# A helical minibinder against endoribonuclease YbeY

## The starting design

Target, endoribonuclease YbeY: MNHAPSPLPNVTVAVQSDDLEDCVGVPAPEWLAAAVRHGLAQALPADTVGQVSLLITDDATVRELNRQYRGLDETTDVLSFSAEHGGHWEGTDTSSPLTGEGWGENEPPGQFPIPDDEPPPIGDIVVSLPYAARQAEQQGIPLCRELALLLVHGALHLLGHDHYDDGERAEMQQLERLALDAFSSESGFTGSYHRHPCERTSPRT

Starting binder, 76 residues: PSPEWARAEEVLRAGYAVLREGQQEGISPERREELRRRAAELAPLLQEAADWARSQGYDDRQPLRVDRRLYMAFNQ

All structures here are computed, as is every judgment of whether a substitution strengthens, weakens or preserves binding.

The binder has three helices. Its Trp5, Ala8, Leu12, Ala53 and Pro63 gather around the target's loop residue Phe112, while its Tyr16 and Arg20 meet the same loop farther along. Helix 3 lies across the target's strands and an adjoining helix. There, binder Arg65 and Arg68 form salt bridges with target Asp124, and binder Tyr71 and Met72 make largely nonpolar contacts.

## Helix 3 and the target's strands and helix

The Arg69Lys, Tyr71Leu variant shows much weaker predicted binding than the starting design. The pose shifts. Binder residue 69 trades its salt bridge with target Glu118 for one with Asp124, which binder Arg65 loses. The smaller Leu71 keeps target Leu65 but no longer reaches Thr61. Either substitution could be responsible.

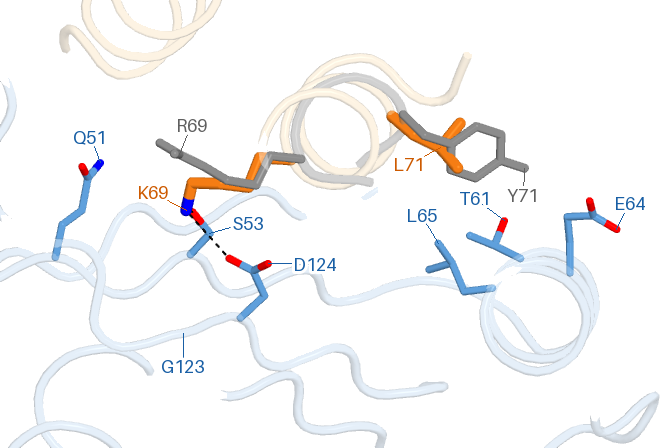
Arg69Lys and Tyr71Leu near target Ser53, Thr61, Leu65 and Asp124, with old side chains gray, new ones orange and target residues blue. These views use one predicted model apiece and draw its polar contacts as dashes; the text counts only contacts that most of the models share.

Glu9Val with Arg68Ala is likely very detrimental to binding. No reliable placement emerges, so only the old contacts are available. Binder Glu9 rests against target Pro113, while Arg68 lies along target Tyr69 and Phe81 and pairs with Asp124. Alanine has neither the reach nor the charge for that job, a plausible source of the loss.

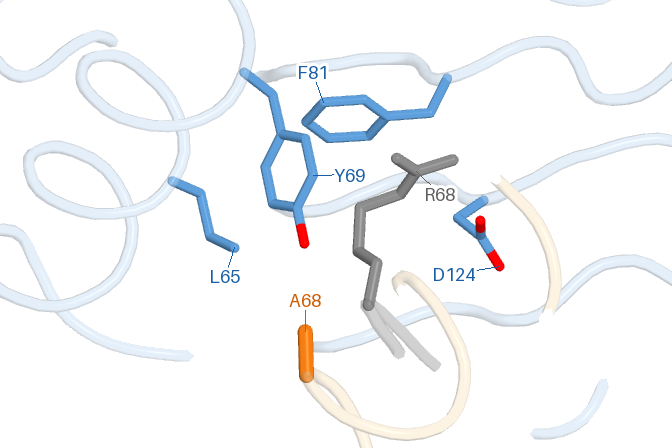
Arg68Ala beside target Tyr69, Phe81 and Asp124.

Once Tyr58Arg and Arg68Gln are in the sequence, affinity is predicted to be far lower. The docking is again uncertain. Binder Tyr58 only grazes target Pro109 and Gly110, so suspicion falls more on position 68, where glutamine can hydrogen-bond but cannot form a salt bridge.

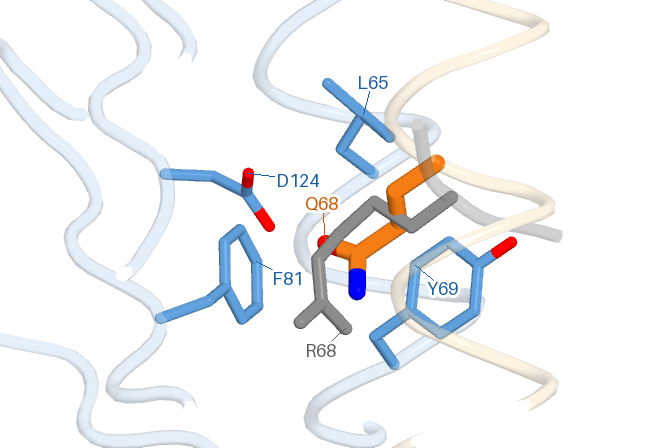
Arg68Gln beside target Tyr69, Phe81 and Asp124.

For Gln23Ile, Arg68Tyr and Tyr71Leu together, predicted binding points sharply downward. The complex cannot be modelled with confidence. Binder Gln23 is peripheral, whereas the other substitutions remove a positive charge facing target Asp124 and a ring covering target Thr61 and Leu65. Their effects cannot be separated.

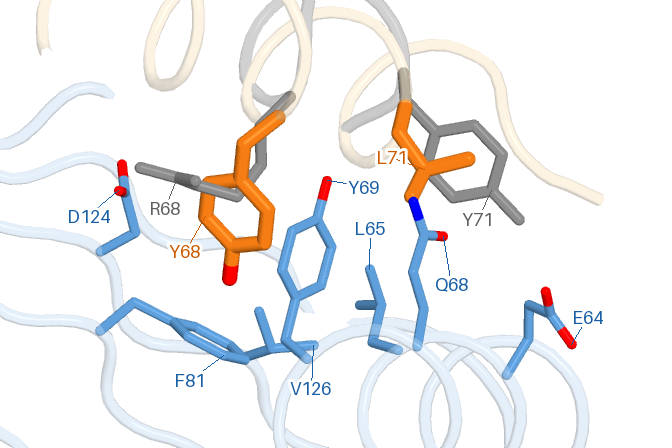
Arg68Tyr and Tyr71Leu near target Leu65, Tyr69, Phe81 and Asp124.

The Asp67Gln, Tyr71Phe variant shows improved predicted binding. Binder Gln67 keeps the hydrogen bond to target Tyr69 and adds one to target Gln68. Phe71 covers target Thr61 and Leu65 as tyrosine does, suggesting the hydroxyl is dispensable. Binder Gln62 also gains a hydrogen bond to the backbone of target Pro113. Neither substitution can take sole credit, and both are carried forward in the best design so far.

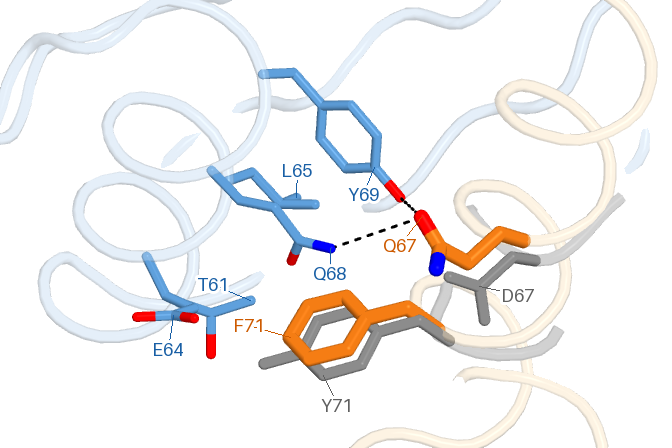
Asp67Gln and Tyr71Phe against target Thr61, Leu65, Gln68 and Tyr69.

Arg65Asn with Met72His is likely, relative to the best design so far, highly detrimental to binding. No dependable pose results. Asparagine gives up binder Arg65's salt bridge with target Asp124. Histidine puts a rigid, polar ring where flexible Met72 fits against target Leu55 and Val126, and may suit that greasy surface poorly.

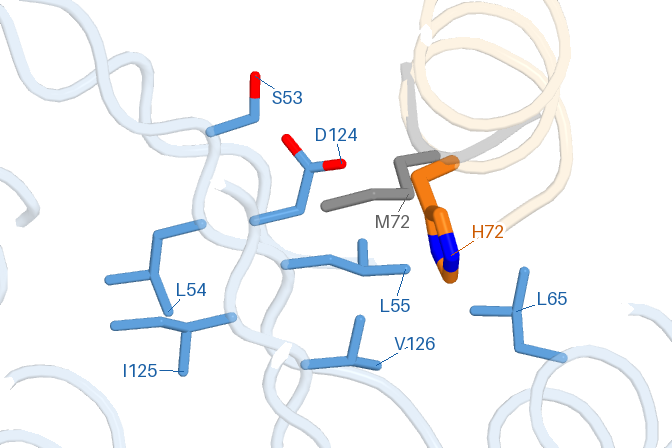
Met72His, laid onto the earlier design's pose, near target Leu55, Asp124 and Val126.

## The Phe112 loop and the flanks of helix 3

With Ala43Arg, Gln62Leu and Pro63Leu in place, affinity is expected to stay about the same, and the substitutions are not kept. Both new leucines touch target Phe112, and Leu62 also reaches Ile114, perhaps offsetting its lost hydrogen bond to Pro113. Binder Arg43 merely brushes target Gln68.

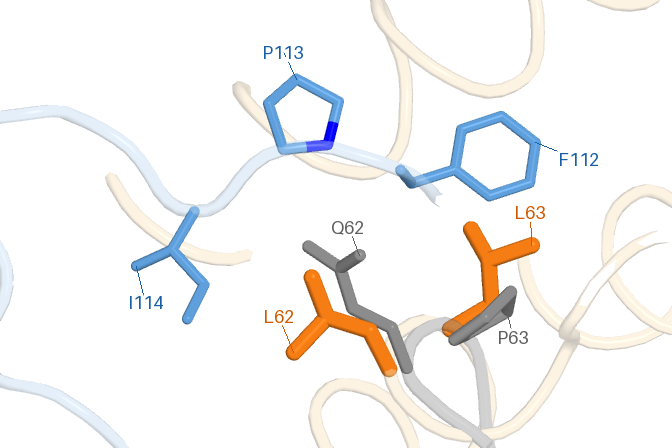
Gln62Leu and Pro63Leu beside target Phe112, Pro113 and Ile114.

For Glu34Gln with Arg65Leu, predicted binding has no clear direction, so neither is retained. Binder residue 34 makes no lasting target contact. Leu65 gives up arginine's bonds to target Gln51, Gly123 and Asp124 and settles against Ala83 and Pro121. Binder Arg69 leaves target Glu118 and takes over the hydrogen bonds to Gln51 and the Gly123 backbone, which may cushion the loss.

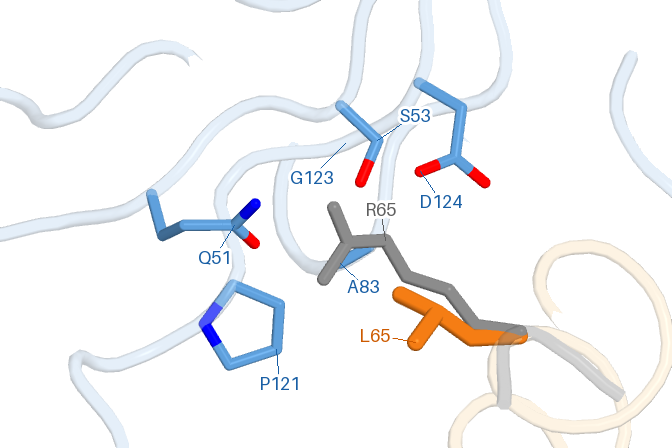
Arg65Leu among target Gln51, Ala83, Pro121 and Asp124.

The Arg61Ala, Phe71Gln variant shows essentially unchanged predicted binding and is set aside. Binder Ala61 lies against target Glu84, which arginine only skims. Gln71 keeps target Leu65 but loses Thr61. A ring at position 71 is therefore apparently not essential, at least in this pairing.

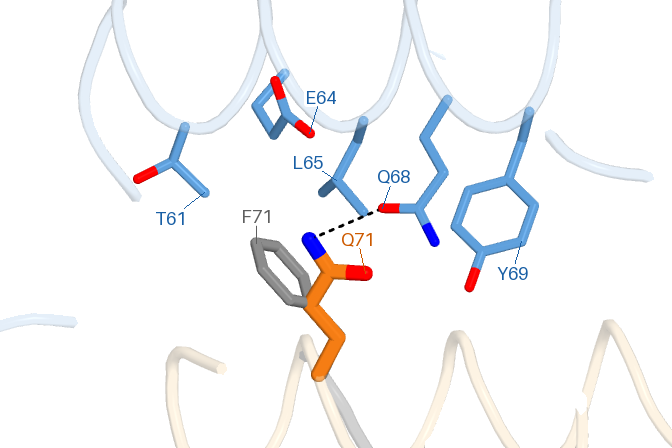
Phe71Gln facing target Thr61, Glu64 and Leu65.

Gln23Glu with Arg65Leu is likely neutral for binding, and the best design so far stands. Binder residue 23 loses only a faint contact with target Ala14. Leu65 again finds target Ala83 and Pro121, and binder Arg69 again picks up target Gln51 and Gly123, supporting the idea that one arginine covers for the other.

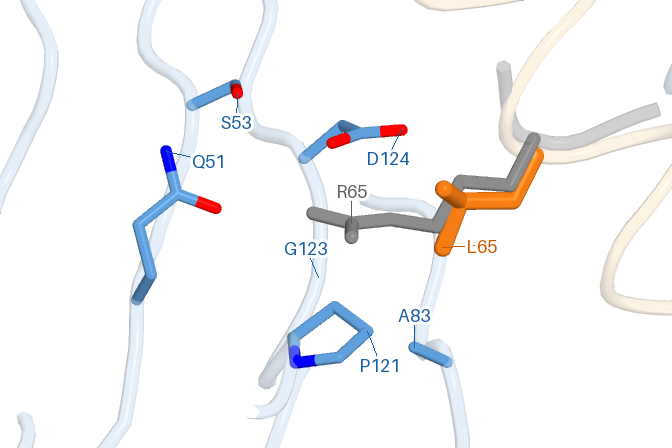
Arg65Leu near target Ala83, Pro121, Gly123 and Asp124.

Once Trp5Phe and Ala8Val are introduced, predicted affinity is little different, and they go no further. The smaller Phe5 loses target Gly110 and Gln111 but keeps Phe112, as does Val8. Binder Trp52 now touches that ring while Pro63 lets go, so the nonpolar cluster seems able to rearrange.

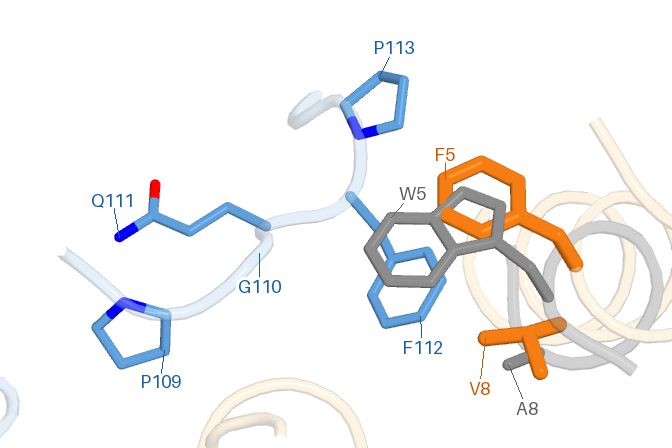
Trp5Phe and Ala8Val around target Gly110, Gln111 and Phe112.

For Arg65Gln with Asn75Tyr, computed binding stays level, and the pair is not adopted. Binder Gln65 loses the salt bridge and rests against target Ala83. Tyr75 keeps the hydrogen bond to target Asp18, adds one to Thr57 and leans on Leu55. Lost hydrogen bonds to the backbone of target Gly110 and Pro113 may cancel these gains.

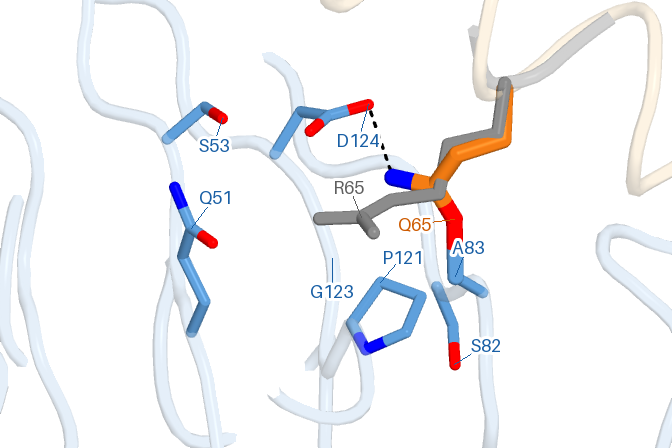
Arg65Gln near target Gln51, Ala83, Pro121 and Asp124.

## Across the acidic and nonpolar patches

The Glu9Gln, Arg68Asn, Arg69Gln variant shows greatly reduced predicted binding. Its position on the target is unresolved. Besides altering the binder's contact with target Pro113, it removes the charges that pair with target Asp124 and Glu118. Neutral amides probably complement this acidic region poorly.

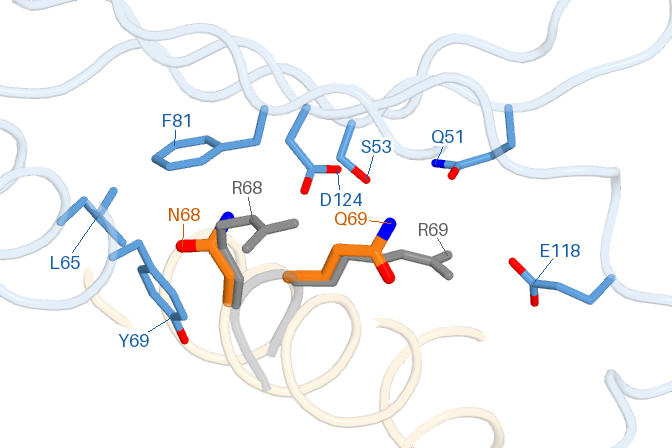
Arg68Asn and Arg69Gln, laid onto the earlier design's pose, near target Tyr69, Glu118 and Asp124.

Ala43Val with Gln62Asn is likely detrimental to binding, relative to the best design so far. Binder residue 43 stays clear of the target. The shorter Asn62 hydrogen-bonds to the backbone of target Phe112 instead of Pro113 and no longer nestles against Phe112. Lost nonpolar contact may be the cost, although Val43 could act through the binder's fold.

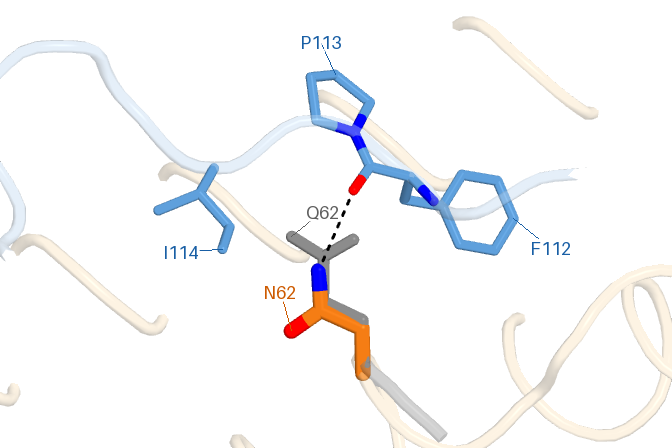
Gln62Asn beside target Phe112, Pro113 and Ile114.

With Ala8Gly and Arg68Glu in the sequence, affinity is expected to be much lower. Binder Glu68 still lies along target Tyr69 and Phe81, but brings a negative charge close to Asp124, presumably turning attraction into repulsion. Gly8 nearly loses target Phe112, and glycine also tends to destabilize helices, so both may contribute.

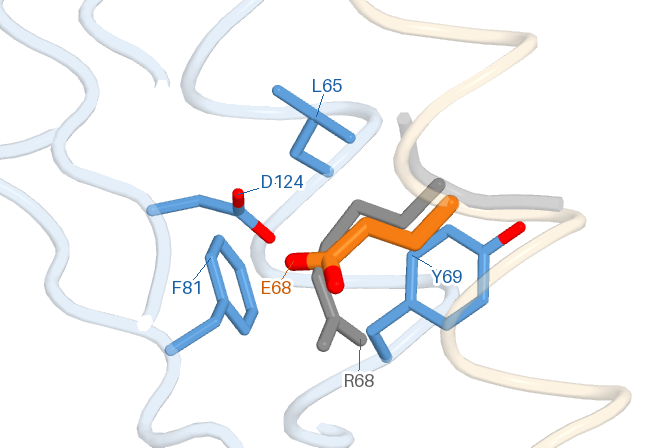
Arg68Glu beside target Tyr69, Phe81 and Asp124.

For Tyr58Leu with Leu64Trp, predicted binding holds roughly steady, and neither is kept. Binder Leu58 meets target Gly110 just as tyrosine does. Trp64, despite its bulk, hardly reaches target Tyr69. Both positions seem to sit at the rim, where side-chain size matters little.

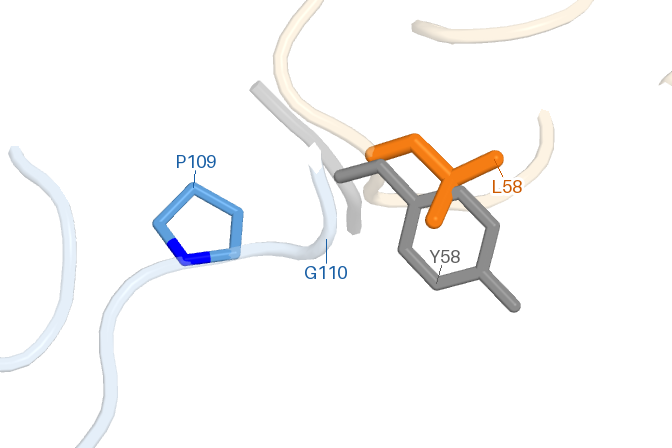
Tyr58Leu next to target Pro109 and Gly110.

The Ala43Arg, Gln62Leu, Arg65Leu variant shows stronger predicted binding than the best design so far, and all three substitutions are carried forward. Binder Leu62 lies against target Phe112, Leu65 meets target Ala83 and Pro121, and Arg43 only grazes target Gln68. Binder Arg69 gains a hydrogen bond to target Gln51. Each substitution has appeared in a neutral variant, so the benefit may depend on the combination or on retaining binder Pro63. The contacts alone do not settle this.

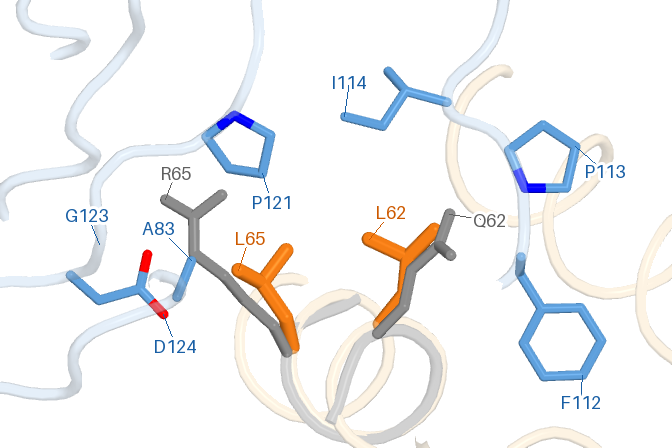
Gln62Leu and Arg65Leu near target Ala83, Phe112, Pro121 and Asp124.

Tyr16Arg, Ala53Leu and Met72Gln together are likely very detrimental to binding. No trustworthy complex is obtained. Binder position 16 loses the ring that rests on target Pro115, and Leu53 may crowd target Phe112. Gln72 offers a polar amide to target Leu55, Leu65 and Val126. Any of these could account for the drop.

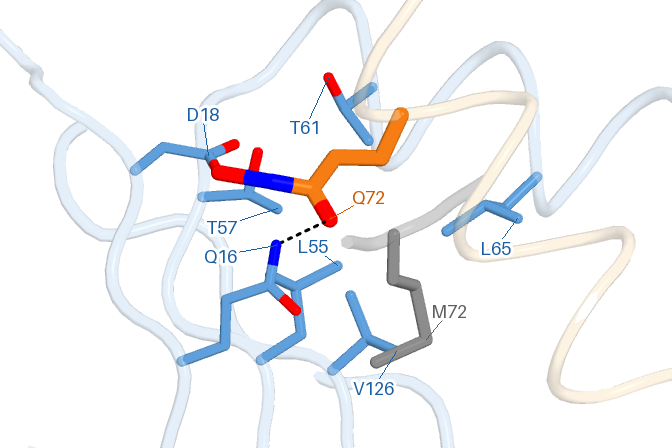
Met72Gln near target Leu55, Leu65 and Val126.

## The final design and what YbeY wants

Best design overall: PSPEWARAEEVLRAGYAVLREGQQEGISPERREELRRRAAELRPLLQEAADWARSQGYDDRLPLLVQRRLFMAFNQ

It carries Ala43Arg, Gln62Leu, Arg65Leu, Asp67Gln and Tyr71Phe. It is predicted to bind far better than the starting design, and its interface is modelled with confidence.

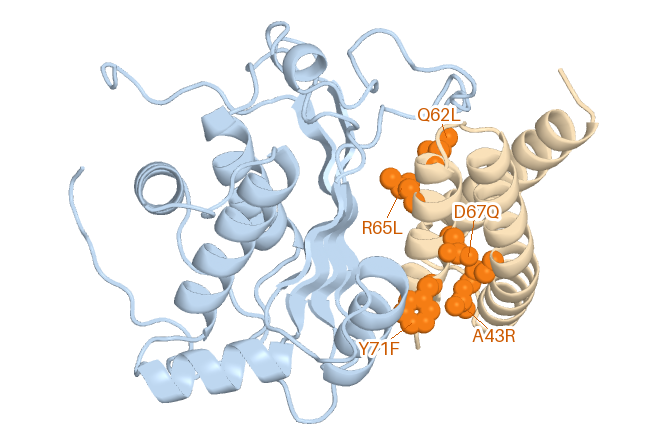
The final complex, with the target pale blue, the binder pale orange and side chains that differ from the start as orange spheres.

Every variant combines substitutions, so preferences at single positions are inferences. The predictions most consistently favor arginine at binder position 68, long enough to lie along target Tyr69 and Phe81 and charged to pair with Asp124. Every variant replacing it fares far worse. They also favor arginine at 69, which finally bonds to target Gln51, Ser53, Gly123 and Asp124, and flexible, nonpolar methionine at 72, over target Leu55, Leu65 and Val126.

Around target Phe112, the predictions favor a nonpolar cluster from binder positions 5, 8, 12, 53, 62 and 63, with some freedom in size. Leucine suits binder position 65, beside target Ala83 and Pro121. Glutamine at 67 with phenylalanine at 71 suits the target's helix, though glutamine at 71 is tolerated.

The predictions argue against neutral or acidic residues at binder position 68 and polar replacements for Met72. Less certainly, they disfavor shorter side chains at 69, leucine at 71, asparagine at 62 and glycine at 8.